Q: The target is a DUF1330 domain-containing protein: MPSAYILANVEVTNAQQYEEYRRLSTVAMQKHGAEVCVRGGKVEVLEGDWSPKRVVLLRFPTTEQARAFYDSAEYQAARAARQGAAVMRMVLIEGV

The starting minibinder is: DPDIELAEKADAILQKVAAKAEKASIEDNRKYAALAEDVMEEIRAKLHEIFIKPNKSEEDKKRNNALHFIYDDVSIALDAIEEALEKKLNQ

Backbone model:
Amino acid sequence: MPSAYILANVEVTNAQQYEEYRRLSTVAMQKHGAEVCVRGGKVEVLEGDWSPKRVVLLRFPTTEQARAFYDSAEYQAARAARQGAAVMRMVLIEGV
Amino acid sequence: DPDIELAEKADAILQKVAAKAEKASIEDNRKYAALAEDVMEEIRAKLHEIFIKPNKSEEDKKRNNALHFIYDDVSIALDAIEEALEKKLNQ
């Protein structure tokens, strides 16, 4: 069955405030079936002119579940807590 | 429960590092960095054990996510220790 992924590249700009997002997003991940594949692992750029800072990779059983996680009350509360604390670039990726 | 032992080790590192890395000696910070690296290596081994399972239960997913949260906590503490070491060694 095809899996889905959410990939985030995060630049944290307020570490203290970002900690609340980390706790709230963990609750959302657990409640909505996210499997953490990468959370803050060391990043080495192999090619290209880019410098990703903090990377999170989540796996979901389906695209519908990934979208339900993002749209959930739990994740939206985490997003609100994150405002002003990070620059977030986030995508949902359909896998196989 | 070996996951509880890892969580206790991580908490000890966090308590010793919280607010102290800038003031701690180079020798103390090197000791804390080594402890953090040991805990992270042990967590990676446990995550690998879950990763290679062909069918992950809901309990496996919860354990995976809890281990990743602990790993992330310790990695943040290690970054703070390494930054403090870098500043002291470059003064």
């Amino acid at each position: 069955m095809p899996s889905a992924y959410i990939l985030a590249n995060v630049e944290v700009t307020n570490a203290q405030q970002y900690e609340e997002y980390r706790r709230l997003s963990t609750v959302a991940m657990q409640k909505h079936g996210a499997e953490v594949c990468v959370r803050g692992g060391k990043v080495e750029v192999l090619e290209g002119d880019w410098s990703p800072k903090r990377v999170v990779l989540l796996r979901f059983p389906t695209t519908e579940q990934a979208r339900a996680f993002y749209d959930s009350a739990e994740y939206q509360a985490a997003r609100a807590a994150r405002q002003g604390a990070a620059v977030m670039r986030m995508v949902l990726i359909e896998g196989v | 429960d070996p996951d509880i032992e890892l969580a206790e080790k991580a908490d000890a590192i966090l308590q010793k590092v919280a607010a102290k890395a800038e003031k701690a000696s180079i020798e103390d910070n090197r000791k804390y960095a080594a402890l953090a690296e040991d805990v992270m290596e042990e967590i990676r081994a446990k995550l690998h054990e879950i990763f290679i399972k062909p069918n992950k239960s809901e309990e496996d997913k919860k354990r995976n996510n809890a281990l990743h949260f602990i790993y992330d906590d310790v990695s943040i503490a290690l970054d703070a220790i390494e930054e403090a070491l870098e500043k002291k060694l470059n003064q």

A: Every structure and outcome here comes from computational prediction, not from measurement.

Q: How does the binder fare with p.Asp72Glu/p.Asp73Ser?

A: Both positions lie in the binder's third helix. Asp72 forms salt bridges with target Arg22, Arg39 and Arg54, while Asp73 pairs with Arg22 but sits near the target's negatively charged Glu19.

The design outperforms the start in silico and becomes the incumbent, on which further replacements are made. Glu72 still lies against target Arg22 and Arg39 and pairs with both, though the Arg54 bridge is lost. Ser73 only grazes Glu19 and Arg22. Relief of charge repulsion may help, as may glutamate's longer reach, but their contributions cannot be separated.

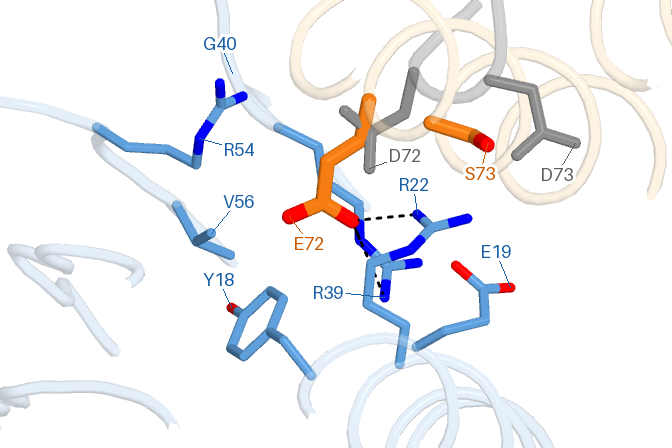
The p.Asp72Glu/p.Asp73Ser site, with old side chains in gray, new ones in orange and target residues, including Glu19, Arg22, Arg39 and Arg54, in blue. Each close-up shows one of several predicted models, with close polar atoms joined by dashes; a bond that most other predictions lack is treated as absent in the text.

Q: What does p.Ser73Gln do?

A: Ser73 has only faint contact with target Glu19 and Arg22. With glutamine there, the design is about level with the incumbent in silico, so serine stays. Gln73 merely brushes Arg22, suggesting that a longer neutral side chain finds nothing useful to hold.

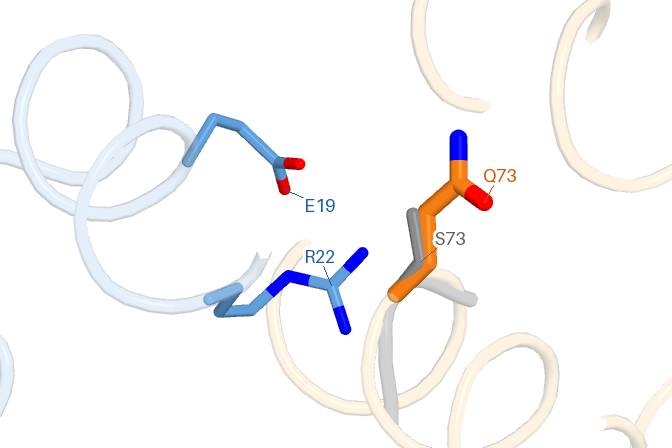
Binder p.Ser73Gln is shown beside target Glu19 and Arg22.

Q: And p.Ser73Gly?

A: This removes the side chain that skims target Glu19 and Arg22. The result outperforms the incumbent in silico, and Gly73 is carried forward. Glycine itself hardly meets Arg22. A side chain appears dispensable here, but the contacts do not explain the gain, and glycine usually costs a helix some stability.

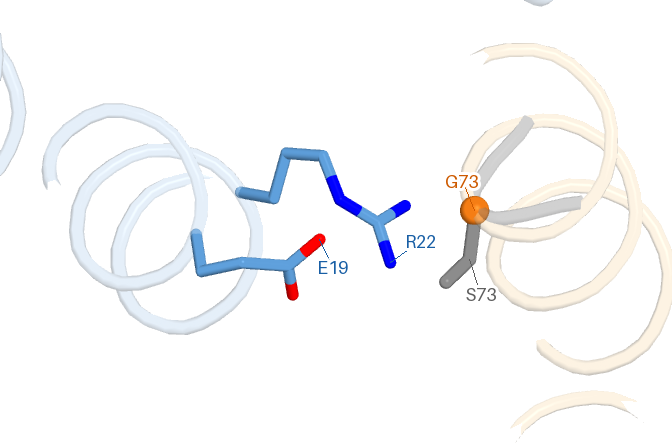
Target Glu19 and Arg22 are drawn with binder p.Ser73Gly.

Q: What happens with p.Gly73Glu?

A: Gly73 makes only glancing contact with target Arg22. In silico, the glutamate design underperforms the incumbent. Glu73 brings a negative charge close to target Glu19, probably restoring the repulsion present with the starting aspartate.

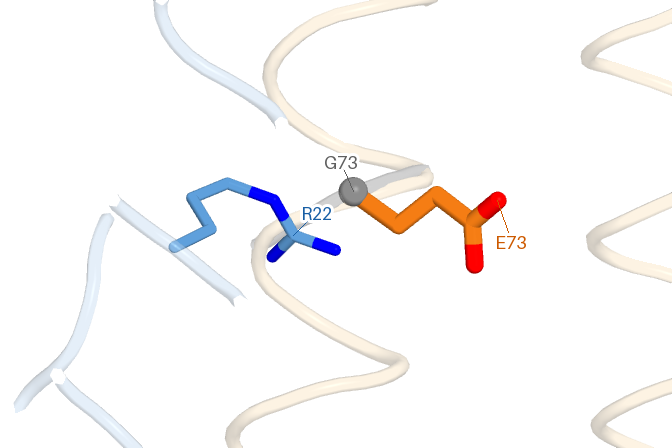
Binder p.Gly73Glu appears with target Arg22.

Q: How about p.Phe69Ile/p.Ile76Tyr?

A: In the same helix, Phe69 rests against target Arg22, Arg23 and Thr26, with a backbone hydrogen bond to Arg22. The incumbent's Ile76 lies against target Tyr18 and Arg54.

This pair underperforms in silico and is dropped. Ile69 keeps the hydrogen bond but packs against target Arg39 instead, and Tyr76 trades target Tyr18 for Val12 while retaining Arg54. Binder Glu72 gains contact with target Gly40, and binder His68 loses contact with target Arg39. The new shapes may fit less closely, though neither replacement can be blamed alone.

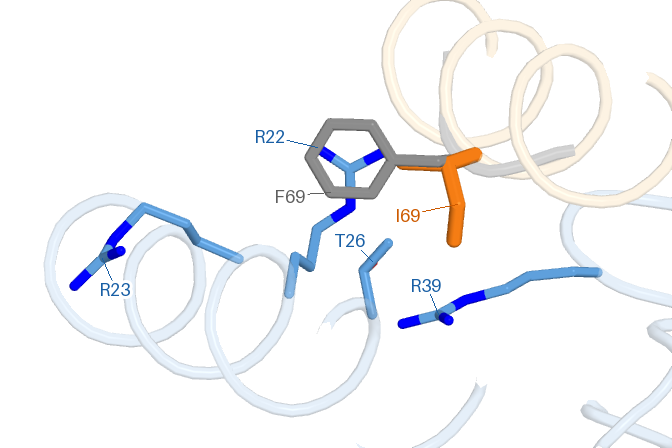
The p.Phe69Ile replacement is shown among target Arg22, Arg23, Thr26 and Arg39.

Q: What comes of p.Glu72Trp/p.Ser75Trp?

A: Glu72 pairs with target Arg22 and Arg39, and Ser75, a helical turn away, hydrogen-bonds to target Arg54. The design underperforms the incumbent by a wide margin in silico. Its placement on the target is too uncertain to assign contacts. Lost charge pairing and crowding by two bulky rings are both plausible causes.

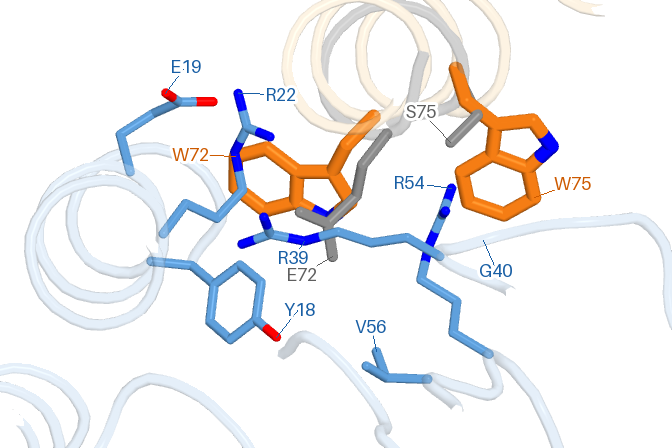
Binder p.Glu72Trp/p.Ser75Trp is overlaid on the incumbent's pose, near target Arg22, Arg39 and Arg54.

Q: What about p.Phe69Trp?

A: The Phe69 ring covers Arg22, Arg23 and Thr26 on a target helix. Tryptophan underperforms it in silico. Trp69 keeps the backbone hydrogen bond and the packing with Arg22 and Thr26, but loses Arg23. Isoleucine also loses that contact, so phenylalanine's particular shape may matter more than hydrophobicity alone.

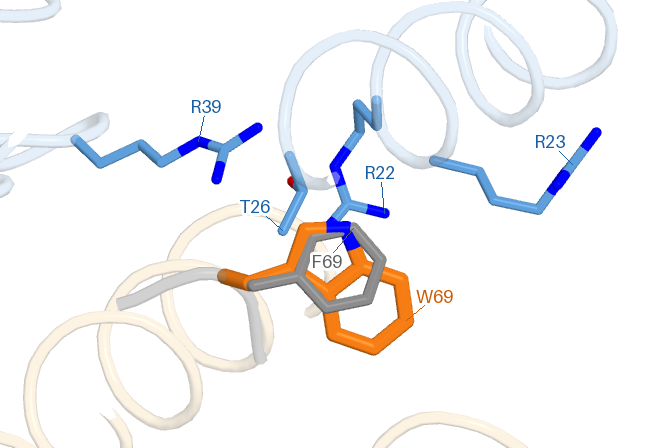
Target Arg22, Arg23, Thr26 and Arg39 are drawn around binder p.Phe69Trp.

Q: How does p.Asn64Val compare?

A: Asn64, earlier in the third helix, hydrogen-bonds to the backbone of Val36 in a target strand. The valine design underperforms the incumbent in silico. Val64 scarcely reaches Val36, and its nonpolar side chain cannot supply the hydrogen bond, which likely accounts for the decline.

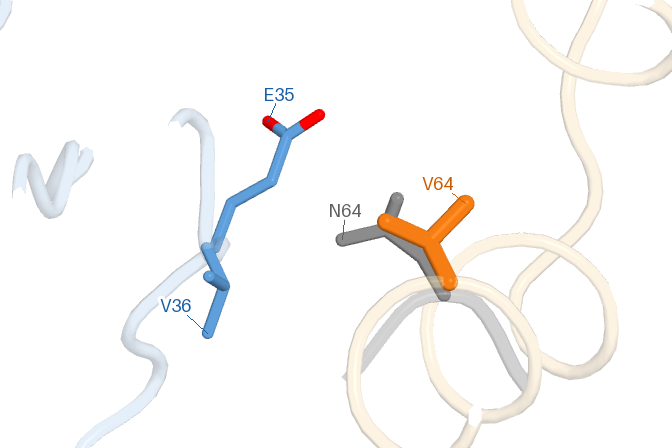
Binder p.Asn64Val is shown next to target Glu35 and Val36.

Q: And p.Glu72Gln?

A: Glu72 lies against target Arg22 and Arg39, forming a salt bridge with each. In silico, this design greatly underperforms the incumbent. Gln72 still packs against both arginines and hydrogen-bonds to them, but cannot form salt bridges. Because the two side chains are nearly the same size, the comparison points to negative charge as the important property.

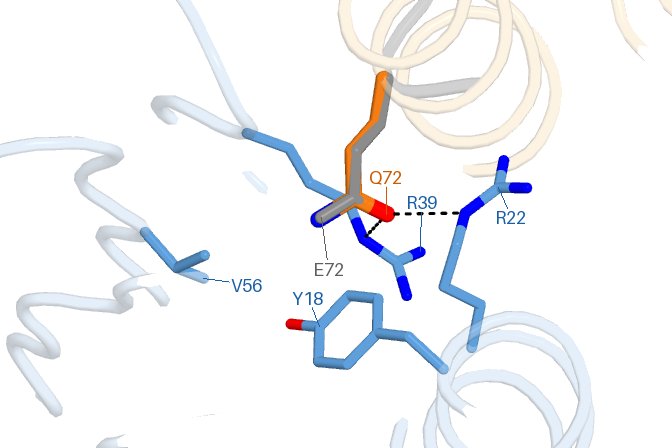
The p.Glu72Gln site is shown with target Tyr18, Arg22, Arg39 and Val56.

Q: What is the effect of p.Ile76Gln?

A: Ile76 sits against target Tyr18 and Arg54. Its replacement underperforms in silico. Gln76 keeps the Arg54 contact and hydrogen-bonds to target Glu19, but leaves Tyr18. Binder Glu72 and Ser75 gain contacts with target Gly40, while Ser75 loses its backbone hydrogen bond to Arg54 and binder His68 comes away from target Arg39. The added polar contacts apparently do not repay the lost packing.

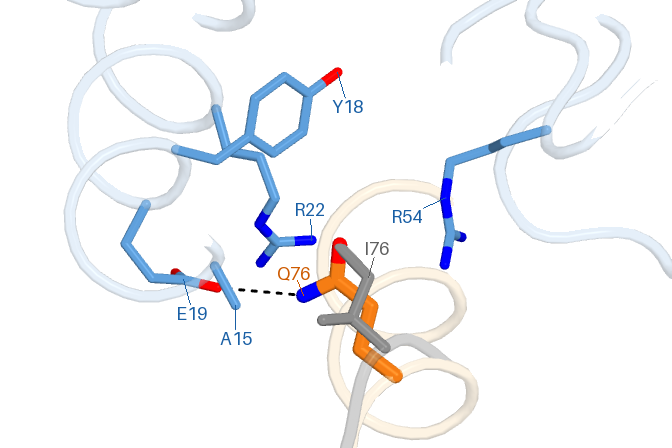
Binder p.Ile76Gln appears among target Ala15, Tyr18, Glu19, Arg22 and Arg54.

Q: Where does p.Glu72His rank?

A: It replaces the glutamate bridging target Arg22 and Arg39, and it underperforms the incumbent heavily in silico. No reliable binding arrangement is predicted. Histidine is mostly neutral, so the result is consistent with these arginines favoring an acidic partner.

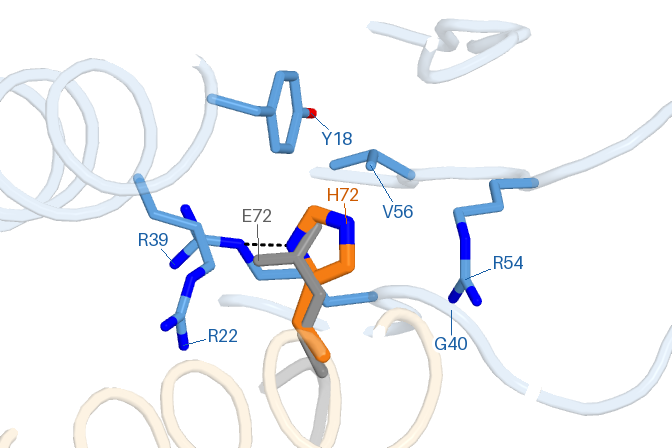
Target Tyr18, Arg22, Arg39 and Arg54 are drawn near binder p.Glu72His.

Q: What happens with p.Glu72Arg/p.Asp79Ile?

A: Both old residues form salt bridges from the third helix, Glu72 with target Arg22 and Arg39, and Asp79 with target Arg54. The design underperforms severely in silico, and its modelled position is unreliable. Arg72 would probably repel the target's arginines, and Ile79 cannot pair with a charge, but the cost of losing Asp79 alone is unknown.

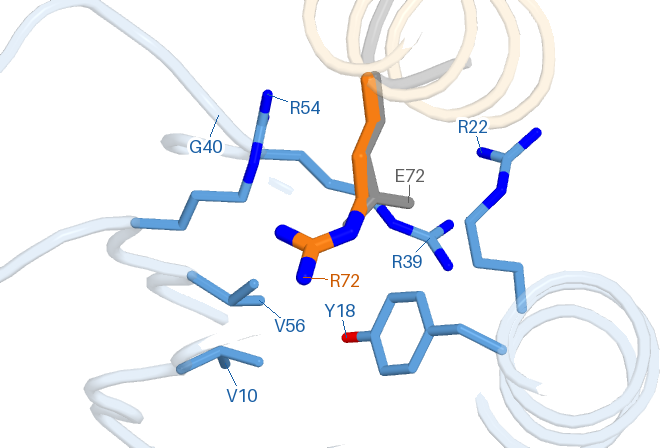
Binder p.Glu72Arg is superimposed on the incumbent's pose, with target residues including Arg22, Arg39 and Arg54.

Q: And p.His68Ser/p.Glu72Asn?

A: His68 hydrogen-bonds to the backbone of target Val36 and leans on Val36 and Arg39, while Glu72 pairs with target Arg22 and Arg39. Here the design underperforms the incumbent by a large margin in silico, with no trustworthy pose to inspect. Losing the charge at position 72 could be enough to explain this, so the role of His68 remains open.

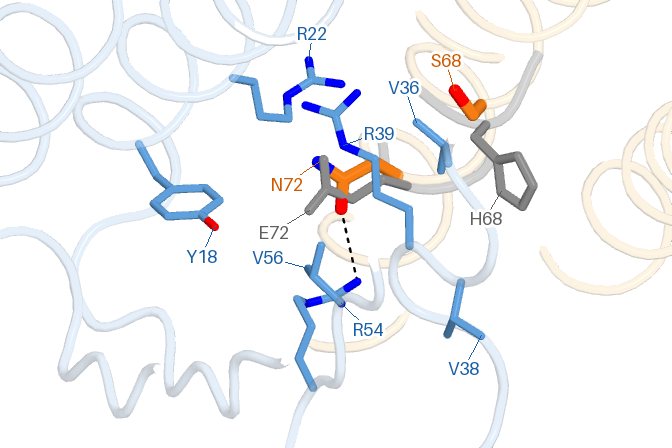
The p.His68Ser/p.Glu72Asn pair is shown with target residues including Arg22, Val36 and Arg39.

Q: How does p.Lys56Gln/p.Lys62Arg fare?

A: Lys56, in a binder loop, just brushes target Glu35, and Lys62, in the third helix, rests on target Gln30. The combination underperforms in silico, so both lysines stay. Gln56 makes no lasting target contact, and Arg62 only grazes Gln30. Looser packing there may contribute, although neither replacement is tested alone.

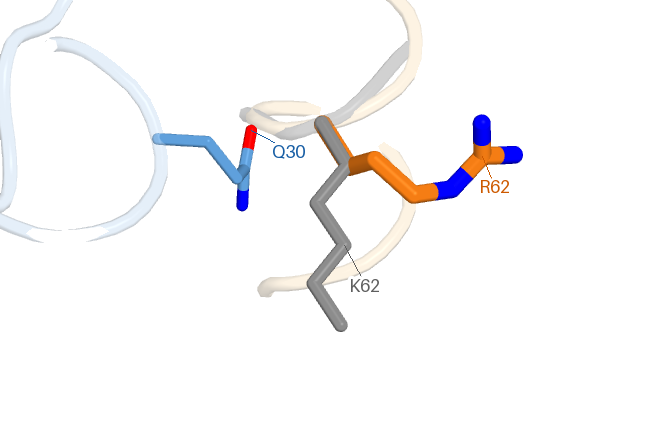
Binder p.Lys62Arg is drawn beside target Gln30.

Q: What does p.Ile76Arg do?

A: Ile76 offers a nonpolar surface to target Tyr18 and Arg54. With arginine, the design greatly underperforms the incumbent in silico. Arg76 forms a salt bridge with target Glu19 and a hydrogen bond to the backbone of Ala15, but gives up the packing and approaches the target's positive Arg22. Binder Glu72 gains a bridge to Arg54, while binder Ser75 loses its hydrogen bonds to that residue and binder His68 loses contact with target Arg39. Repulsion and disturbed packing likely outweigh the new bonds. Like tyrosine and glutamine here, arginine fails to keep Tyr18.

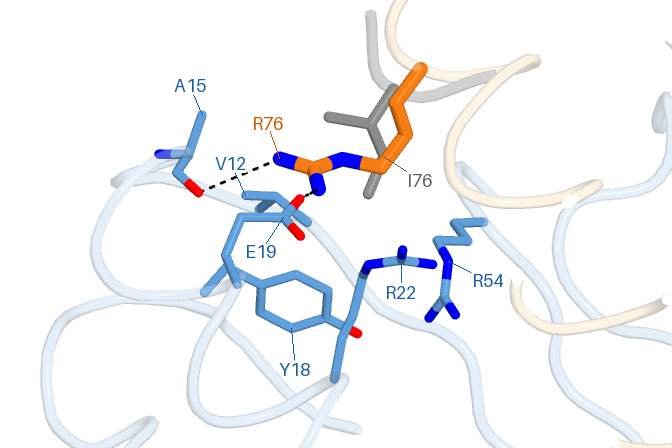
The p.Ile76Arg site is shown with target residues including Ala15, Tyr18, Glu19, Arg22 and Arg54.

Q: What about p.Lys61Arg/p.Lys62Gln?

A: Early in the third helix, Lys61 has no persistent contact with the target, while Lys62 lies against target Gln30. This design outperforms the incumbent in silico and takes its place.

Arg61 hydrogen-bonds to the backbone of target Met29, Gln30 and Ala34 and lies along Gly33, Ala34 and Glu35. Gln62 keeps the Gln30 packing and adds a backbone hydrogen bond to it, and binder Asn65 now also packs against Gln30. Arginine's guanidinium group can donate hydrogen bonds to several carbonyls at once, which plausibly suits this end of a target helix. Still, the gain belongs to the pair.

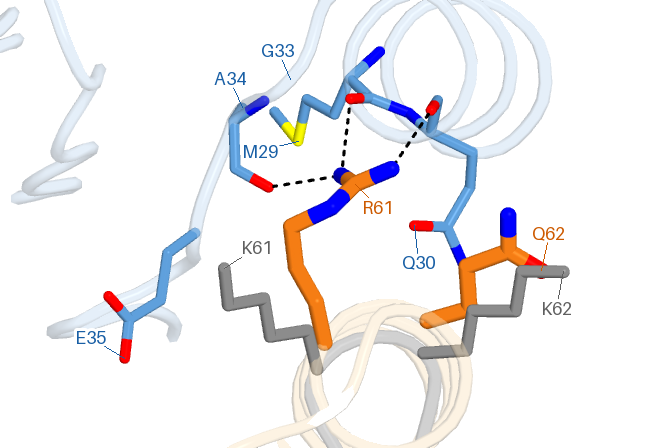
Binder p.Lys61Arg/p.Lys62Gln appears with target Met29, Gln30, Gly33, Ala34 and Glu35.

Q: Which design ranks highest overall?

A: The one carrying p.Lys61Arg/p.Lys62Gln/p.Asp72Glu/p.Asp73Gly. It far outperforms the start in silico, and its interface is predicted with confidence.

Its sequence is: DPDIELAEKADAILQKVAAKAEKASIEDNRKYAALAEDVMEEIRAKLHEIFIKPNKSEEDRQRNNALHFIYEGVSIALDAIEEALEKKLNQ

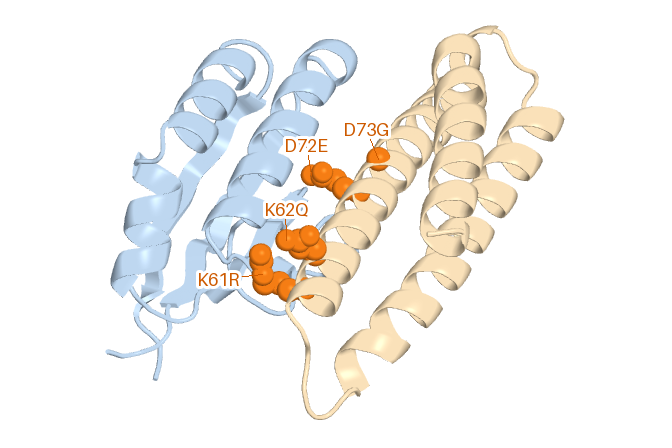
The whole complex shows the target in pale blue and the binder in pale orange, with side chains that differ from the start as orange spheres.

Q: What does this target want from a binder?

A: The predictions favor a helix that meets the target's arginines with acidic residues and its exposed backbone with hydrogen bonds. The clearest preference is for binder Glu72 against target Arg22 and Arg39, since every design without a negative charge there falls far behind. Binder Ser75 and Asp79 engage target Arg54, though neither is varied alone.

For packing, the predictions favor binder Phe69 against target Arg22, Arg23 and Thr26, and nonpolar Ile76 against target Tyr18 and Arg54. For backbone bonding, they favor the amide of binder Asn64 at target Val36, alongside binder Asn65, and the binder's Arg61 and Gln62 together around target Met29 to Glu35.

At binder position 73, glycine ranks best among the residues tried. The predictions disfavor an acid there near target Glu19, a positive charge at position 76 near target Arg22, and new polar contacts that come at the expense of existing packing.